# An antibody Fv against the TRAM domain of RimO

The starting design is a 226-residue antibody Fv that sits across the strands and an adjoining loop of an acidic target, the TRAM domain of the ribosomal protein uS12 methylthiotransferase RimO from Kineococcus radiotolerans. Nothing here is measured in the lab: structures and outcomes alike are computed.

Target: EERLGEVVEVLVESVVDEDGDPHVVGRAAHQGPDVDGETELDLPAGFVVHVGDLVTARVTGVAGADLLAEPLV

Starting design: VH: EVQLVESGGGLVKPGGSLRLSCAASGYSIIFYAIHWVRQAPGKGLEWIGYITASKGETHYNEKFKTRFTISVDKAKNSAYLQMNSLRAEDTAVYYCTRSRRHSPLLKYWGQGTLVTVSS VL: DIQMTQSPSSLSASVGDRVTITCRASEDISNNLAWYQQKPGKVPKLLIYDASNLRTGVPSRFSGTGSGTDYTLTISSLQPEDVATYFCQQTYDSNVTFGQGTKLEIK

The predicted pose of the binder on its target:
Amino acid sequence: EERLGEVVEVLVESVVDEDGDPHVVGRAAHQGPDVDGETELDLPAGFVVHVGDLVTARVTGVAGADLLAEPLV
Amino acid sequence: EVQLVESGGGLVKPGGSLRLSCAASGYSIIFYAIHWVRQAPGKGLEWIGYITASKGETHYNEKFKTRFTISVDKAKNSAYLQMNSLRAEDTAVYYCTRSRRHSPLLKYWGQGTLVTVSS
Amino acid sequence: DIQMTQSPSSLSASVGDRVTITCRASEDISNNLAWYQQKPGKVPKLLIYDASNLRTGVPSRFSGTGSGTDYTLTISSLQPEDVATYFCQQTYDSNVTFGQGTKLEIK
Repeated sequence: EERLGEVVEVLVESVVDEDGDPHVVGRAAHQGPDVDGETELDLPAGFVVHVGDLVTARVTGVAGADLLAEPLV
Repeated sequence: EVQLVESGGGLVKPGGSLRLSCAASGYSIIFYAIHWVRQAPGKGLEWIGYITASKGETHYNEKFKTRFTISVDKAKNSAYLQMNSLRAEDTAVYYCTRSRRHSPLLKYWGQGTLVTVSS
Repeated sequence: DIQMTQSPSSLSASVGDRVTITCRASEDISNNLAWYQQKPGKVPKLLIYDASNLRTGVPSRFSGTGSGTDYTLTISSLQPEDVATYFCQQTYDSNVTFGQGTKLEIK
């Protein structure tokens, strides 16, 4: 997919714990509020984020309009 | 709704090969790791290994890594277990299950597929 | 590999009894322990994660305690539907290991 490996800025919109599985979801610039697609952040242990944080991340997976990305650094 | 469905089990002779499939629905496999776990009749759970679908990274229980291979097909939203050089002790129900990459909690399980290795 | 040892291998108890099952890890797993229930003919079901946190929907009679290498699953008042085999699993590292299981029956 064209977006694999791309560096995006992800605005964190949701931090939810699903019975021991944290889900951190936000939107990259091209994924505006009325546009299909979200970006899930694949956070390493100890990496803490809050709703409203802007996280620089590299796209590691694509599923339709949705992205998986891991933070740089 | 998250579902995992195994298929491909059956009767196979010792020394034979078999490929099991795990079809995922209700989510994209790229966001998770897919594990294979087996259970011999009347016995406990034995972990085989996992694959992260986004990166294709695998990790195996040492017991199996020379004979068993885990793979994914992102387009089919599916994972596979290739089993070679099968022995009678490989007779078991084989489950696929998923976890996050950083937390091997196994919350969603398929119903399993029976593999019988017998002369 | 981190080895997980459960005790006892099986037990039989009456409805209403308090039941305890133990799980010992070969090294400190820092509360990274899950408990699973497998009813006869069914797939395993996660009950408890991080040693003491109940999965949503699990009855409150189930609880988990422990630290370091020693962990316990407790059923405060055994019910008929709790007939199952129970497994512990360390979630500390990516090389998944389970305990051998504890078969629980009702007298």

Numbering is sequential along each chain rather than by an antibody scheme. Binder residues are marked VH or VL, and unmarked residues belong to the target.

In CDR-H1, VH I30 and VH F31 cover a largely hydrophobic patch formed by target G61, V62, A63, L67 and L68. Basic side chains meet the target's carboxylates: VH K55 pairs with E70, VH R100 with E40, VH R101 with D42, and VH K107 with E18 and D21. VH L105, VL Y49, VL R55 and VL T56 gather around the target's D19–G20 turn. This design is the current lead until a mutant outdoes it.

## 1. VL L54→K

VL L54, in CDR-L2, only grazes target D19. The VL L54→K mutant is predicted to keep its affinity, and the current lead stays. The lysine is just as peripheral and forms no salt bridge, so its charge probably sits too far out to matter.

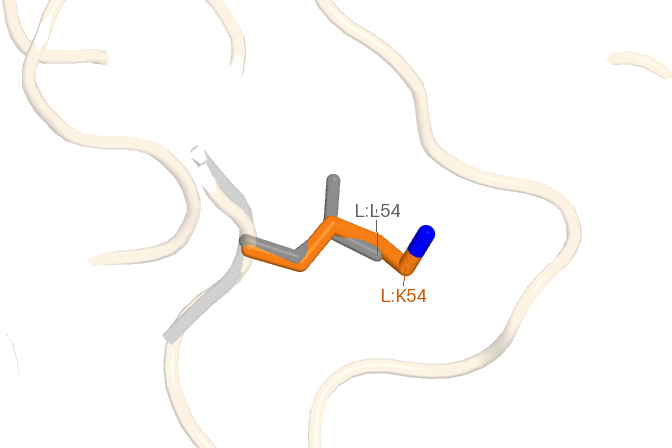
VL L54→K, with no target residue near enough to draw; close-ups show the old side chain in gray, the new one in orange and target residues in blue. The close-ups each come from a single predicted structure, whose polar contacts are dashed; a bond that most other predictions lack is treated as absent in the text.

## 2. VH F31→M

The VH F31 ring lies against target E40, A63, L67 and L68. This edit is expected to weaken the complex, and it is dropped. Methionine retains only L68, and VH K107 loses its salt bridge to E18. A slender, flexible chain seems unable to cover the patch as a broad ring does.

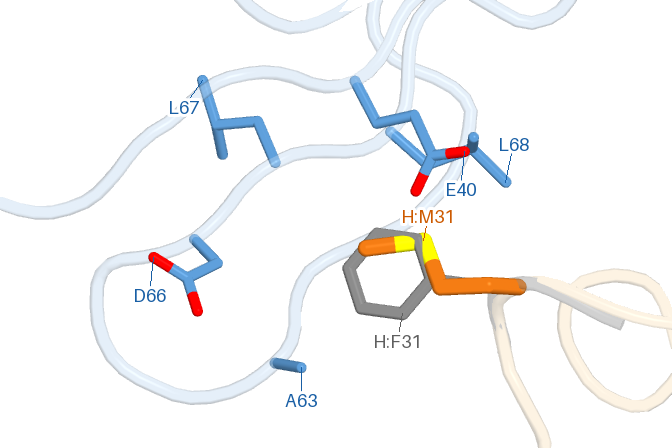
VH F31→M with target E40, A63, D66, L67 and L68.

## 3. VH K55→A

VH K55, in CDR-H2, rests on target T60 and pairs with E70. The prediction flags an affinity loss, so the lysine stays. Alanine reaches neither partner, VH F31 slips from E40 and L67, and VH K107 loses its E18 salt bridge. CDR-H3 picks up contacts, including a bridge from VH R101 to E70, but these apparently cannot make up for the missing side chain.

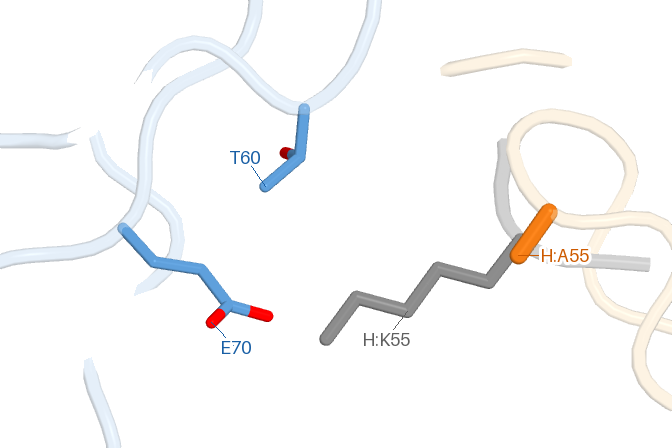
VH K55→A with target T60 and E70.

## 4. VH S28→K + S54→Y + K55→H + R101→E

VH S28 brushes target A63, and VH S54 skims T60 and L68. VH K55 holds T60 and E70, while VH R101 pairs with D42. This mutant is predicted to lose affinity and is set aside.

VH K28 gains a salt bridge to D66, and VH Y54 settles on L4, G61 and V62, while VH I30 loses the latter two. Neither VH H55 nor VH E101 keeps a stable contact. Losing their ion pairs and presenting a carboxylate to an acidic surface probably outweighs the gains, though no single edit can be blamed.

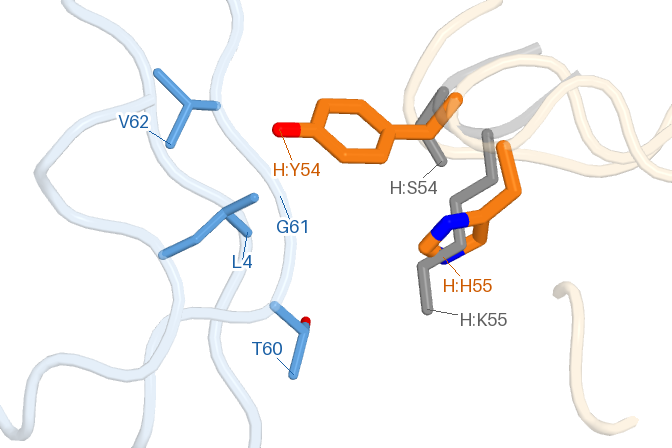
VH S54→Y + K55→H with target L4, T60, G61 and V62, the old binder superposed on the new pose.

## 5. VH I30→V

VH I30 lies along target G61, V62 and A63. Shortening it is expected to leave the complex about as strong, and the edit is not adopted. Valine keeps G61 and V62 but gives up A63, while VH H102 settles against D42. A smaller branched hydrophobe appears sufficient here.

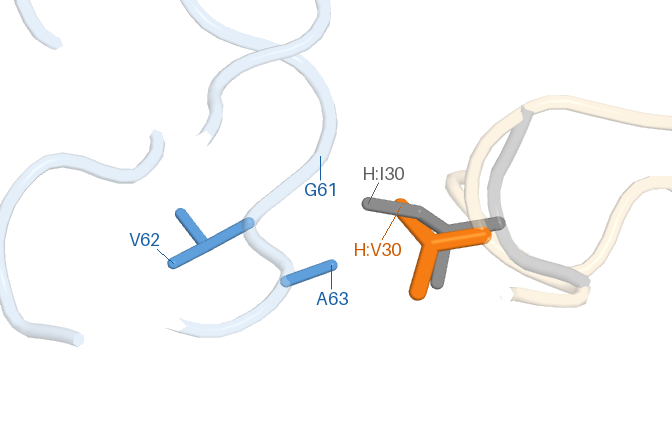
VH I30→V with target G61, V62 and A63.

## 6. VH R100→K

VH R100, in CDR-H3, leans on target D21 and H23 and forms a salt bridge with E40. The prediction flags an affinity gain, and this mutant becomes the current lead. Lysine has the same partners, so the contacts do not explain the gain. Its compact ammonium group may simply fit more easily than a guanidinium.

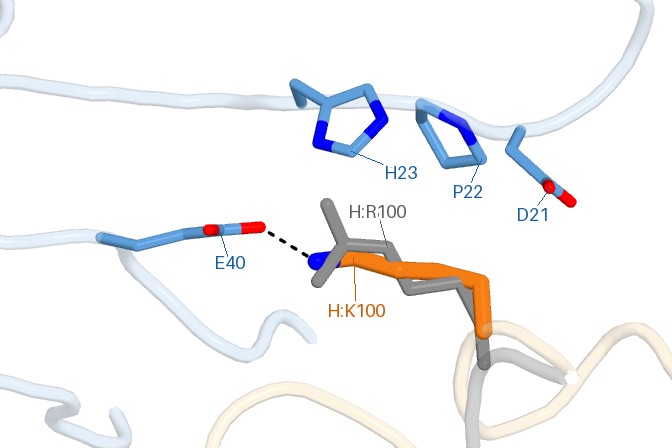
VH R100→K with target D21, P22, H23 and E40.

## 7. VH K107→Y

VH K107 forms salt bridges with target E18 and D21, lies against D21 and donates a hydrogen bond to the E18 backbone. The tyrosine mutant is predicted to lose a great deal of affinity and is discarded. The Fv can no longer be placed reliably on the target. A bulky neutral ring cannot replace those ion pairs, which suggests that the lysine anchors this end of the interface.

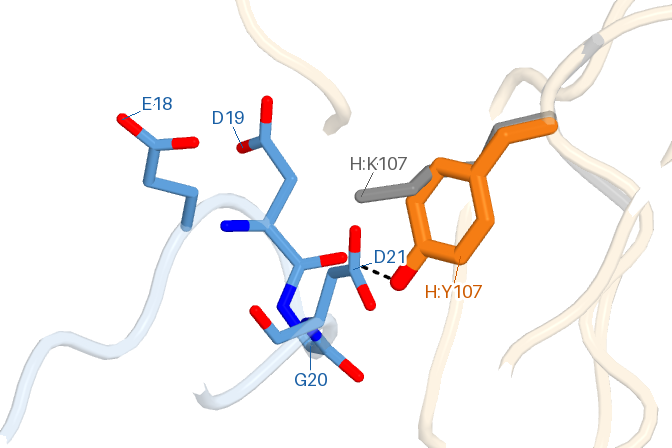
VH K107→Y with target E18, D19, G20 and D21.

## 8. VH I30→M + VH R101→Q + VH L105→S + VL R55→Y

VH I30 covers target G61 through A63, VH R101 pairs with D42, VH L105 rests on G20, and VL R55 touches D19. Together the edits are expected to weaken the complex severely, and none is kept. No trustworthy pose emerges from which to read contacts. Removing two positive charges along with the leucine over the turn is a plausible cause, but the effects cannot be separated.

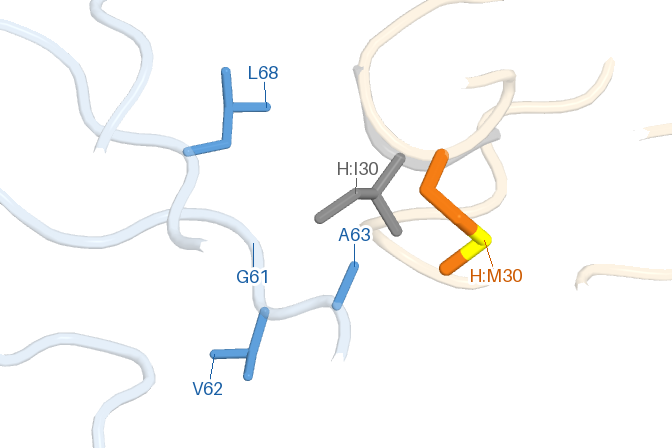
VH I30→M with target G61, V62, A63 and L68.

## 9. VL Y49→F

VL Y49 is a framework residue whose ring lies over target D19 and G20. Removing its hydroxyl brings a predicted affinity loss, so the tyrosine stays. Phenylalanine touches the same residues, leaving the loss unexplained by contacts. The hydroxyl may suit the polar surroundings of the turn.

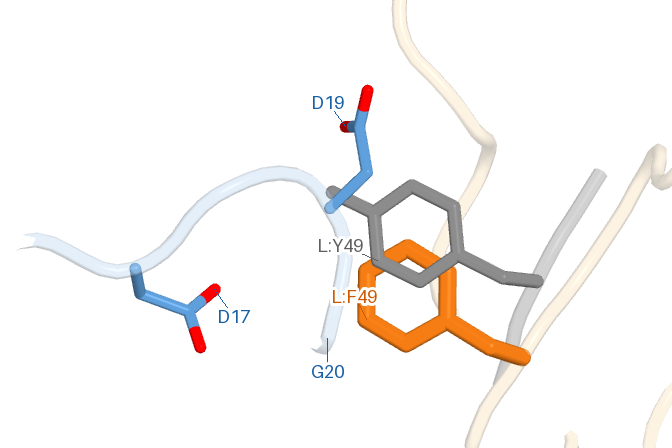
VL Y49→F with target D17, D19 and G20.

## 10. VH K55→L

In the current lead, VH K55 still touches target T60 and pairs with E70. The leucine mutant loses affinity in the prediction and is not adopted. Leucine preserves the T60 contact but cannot form the salt bridge, and VH K100 comes away from H23. As with alanine, the lost charge is a likely cost in this setting.

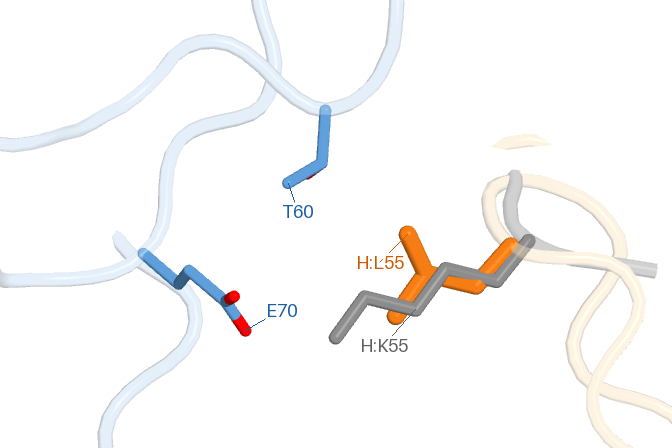
VH K55→L with target T60 and E70.

## 11. VH K55→L + H102→Y + S103→R + P104→L

The same edit at VH K55, the partner of target T60 and E70, now comes with three in CDR-H3. There, VH H102 only skims D42 and L43, VH S103 grazes G20 and D21, and VH P104 has no lasting contact. The combination is expected to strengthen the complex, and all four edits enter the current lead.

VH Y102 spreads over D42, L43 and P44, while VH R103 hydrogen-bonds to the G20 backbone and lies against P22. VH L104 stays off the target. As before, VH L55 keeps T60 and VH K100 loses H23. Since VH K55→L alone is unfavorable, the CDR-H3 edits as a group appear to more than repay it, probably by bringing more of the loop onto the target.

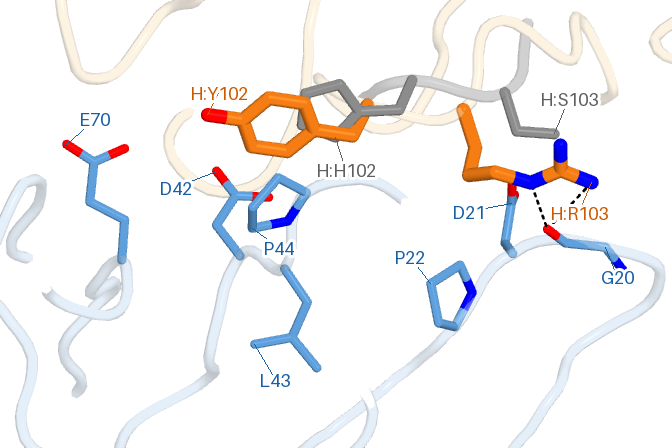
VH H102→Y + S103→R with target G20, D21, P22, D42, L43, P44 and E70.

## 12. VL N31→D

VL N31, in CDR-L1, makes no consistent contact with the target. The prediction shows essentially no change in affinity, and the current lead stands. Aspartate makes no contact either, so its negative charge is presumably too remote to be repelled.

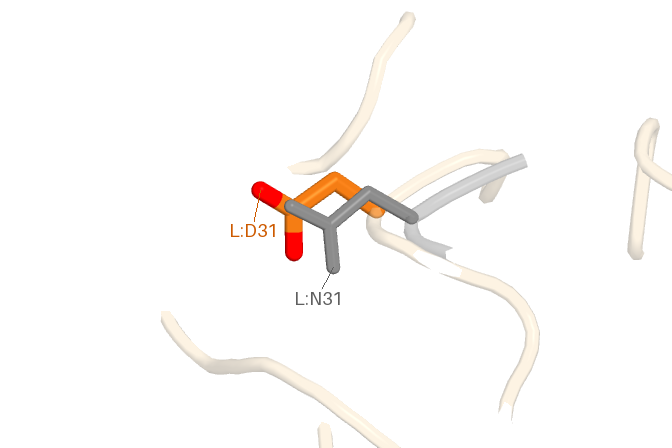
VL N31→D, with no target residue near enough to draw.

## 13. VH I30→L + VH A53→V + VH Y102→R + VL N95→P

VH I30 spans target G61 through A63, and VH Y102 covers D42 through P44. VH A53 and VL N95 have no regular partner on the target. This mutant is predicted to lose affinity heavily and is dropped.

VH R102 forms salt bridges with D42 and E70 but loses L43, while VH R101 trades its E70 bridge for one to D42. VH L30 loses G61, VH L55 leaves T60, and VH F31 exchanges E40 for D66. VH V53 and VL P95 remain off the target, though either could reshape its loop. The packing seems disturbed in several places, with no one edit isolated as the cause.

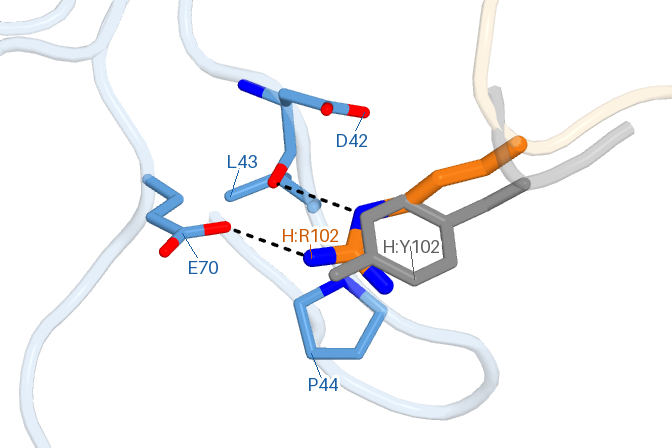
VH Y102→R with target D42, L43, P44 and E70.

## 14. VH A33→S

VH A33 sits in CDR-H1 without a stable contact to the target. The edit is expected to strengthen the complex, and it joins the current lead. Serine does not engage the target either, but VH K100 regains its contact with H23. The effect is probably indirect, perhaps a small adjustment in how CDR-H1 supports CDR-H3.

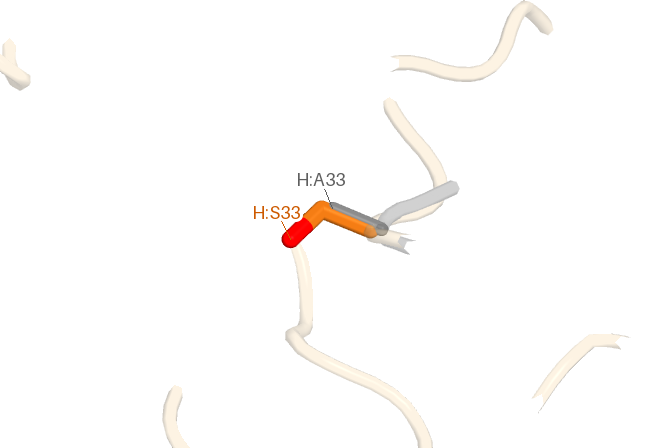
VH A33→S, with no target residue close enough to appear.

## 15. VH F31→M + VH Y32→N + VL Y49→K + VL R55→D

VH F31 covers target E40, A63, L67 and L68, and VH Y32 brushes H23. VL Y49 lies over D19 and G20, with VL R55 also against D19. The prediction flags a large affinity loss, and the edits are discarded. The binding geometry is too uncertain to interpret. Stripping out three aromatic rings and putting a carboxylate beside D19 could undermine both ends of the interface, and VH F31→M is already unfavorable alone.

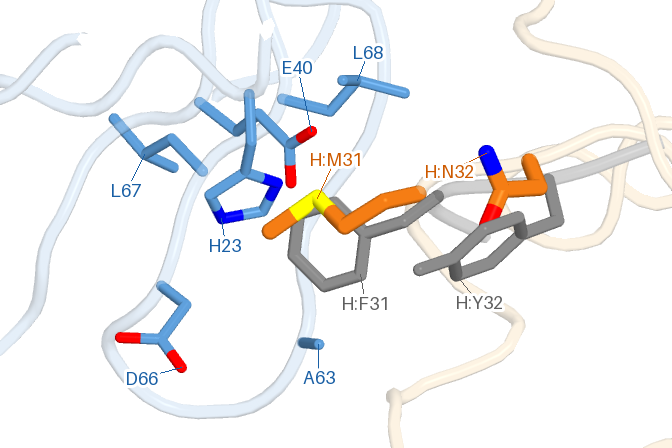
VH F31→M + Y32→N with target H23, E40, A63, D66, L67 and L68.

## 16. VH Y102→K + VH L105→T + VL Y49→R + VL T56→Y

VH Y102 rests on target D42 through P44. The others enclose the turn: VH L105 on G20, VL Y49 on D19 and G20, and VL T56 hydrogen-bonded to D19 through both backbone and side chain. The mutant is predicted to lose much of its affinity, so the current lead is retained. No dependable arrangement of the complex is found. Added positive charge apparently cannot substitute for a close fit, although the individual costs are unknown.

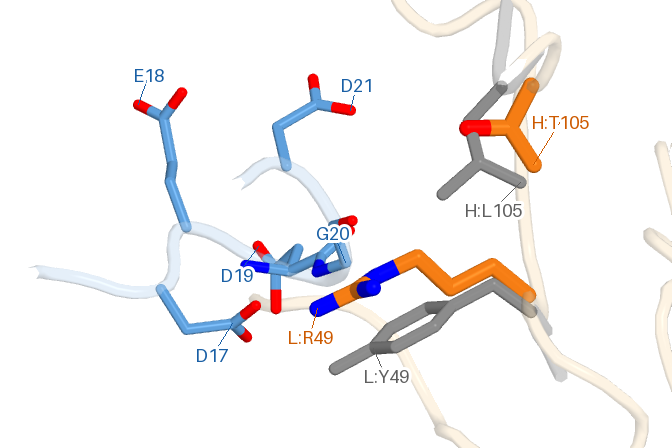
VL Y49→R + VH L105→T with target D17 through D21, the mutant superposed on the earlier design's pose.

## 17. VH R101→K

In the current lead, VH R101 lies against target D42 and bridges both D42 and E70. The edit is expected to leave the strength of the complex about unchanged and is not carried forward. Lysine engages only E70, while VH Y102 gains a hydrogen bond and packing with that same glutamate. These contacts may offset the release of D42.

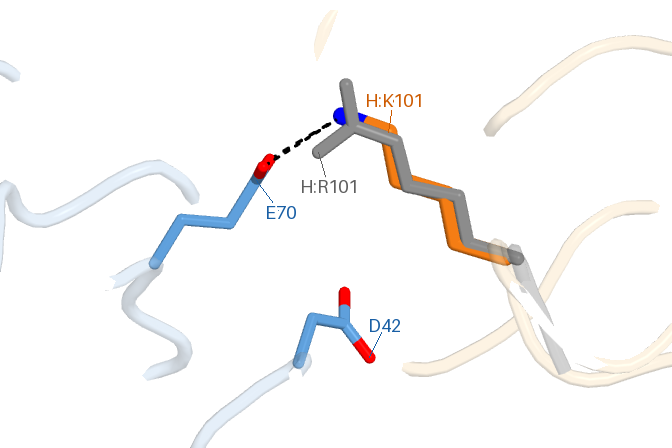
VH R101→K with target D42 and E70.

## 18. VH Y102→R

The VH Y102 ring lies across target D42, L43 and P44. Made alone, this edit gives a predicted affinity loss, and the tyrosine stays. Arginine keeps those partners and adds salt bridges to D42 and E70 and a hydrogen bond to the L43 backbone, so the contacts do not account for the loss. It may compete with VH R101 for the same carboxylates, paying for desolvation with little return.

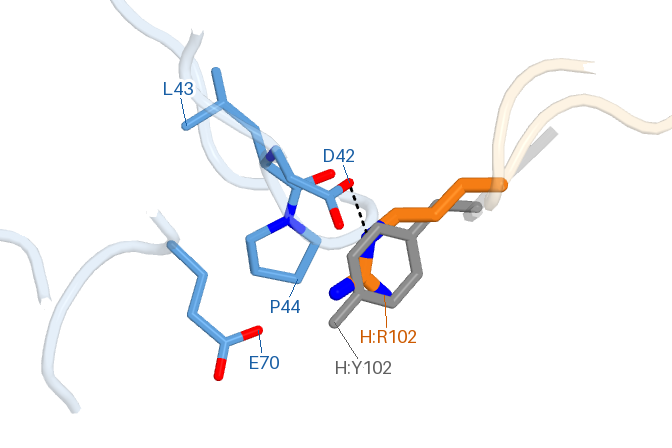
VH Y102→R with target D42, L43, P44 and E70.

## The best design

The best design is mutant 14, which carries VH A33→S + K55→L + R100→K + H102→Y + S103→R + P104→L with VL unchanged. It is predicted to bind far better than the starting design, and its interface is modelled with confidence.

Final design: VH: EVQLVESGGGLVKPGGSLRLSCAASGYSIIFYSIHWVRQAPGKGLEWIGYITASLGETHYNEKFKTRFTISVDKAKNSAYLQMNSLRAEDTAVYYCTRSKRYRLLLKYWGQGTLVTVSS VL: DIQMTQSPSSLSASVGDRVTITCRASEDISNNLAWYQQKPGKVPKLLIYDASNLRTGVPSRFSGTGSGTDYTLTISSLQPEDVATYFCQQTYDSNVTFGQGTKLEIK

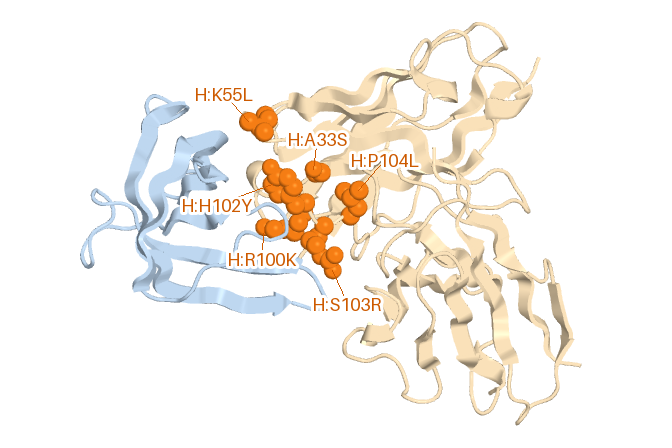
The whole final complex, with the target in pale blue, the binder in pale orange and side chains that differ from the start as orange spheres.

## What this target wants from a binder

The predictions favor positive charges that each have a definite partner: lysine at VH 107 for target E18 and D21, lysine over arginine at VH 100 for E40, and either at VH 101 near D42 and E70. Lysine is also preferred at VH 55 with the original CDR-H3 tip, and leucine comes through there only alongside the remodelled loop.

They also favor broad packing on the strands, with phenylalanine at VH 31, isoleucine or valine at VH 30, and tyrosine at VH 102. VH R103 and VH L104 are supported only as part of a group, while serine at VH 33 seems to help from behind the interface. Around the target's D19–G20 turn, the favored arrangement retains VH L105, VL R55, VL T56 and VL Y49, hydroxyl included.

On these predictions, avoid trading VH K107 for an aromatic, replacing the contacting rings with flexible chains, or rebuilding several residues around the turn at once. Acidic residues facing the target appear only in unfavorable combinations and are probably best left out. Acidic as the target is, extra positive charge is not favored when it displaces a well-packed ring.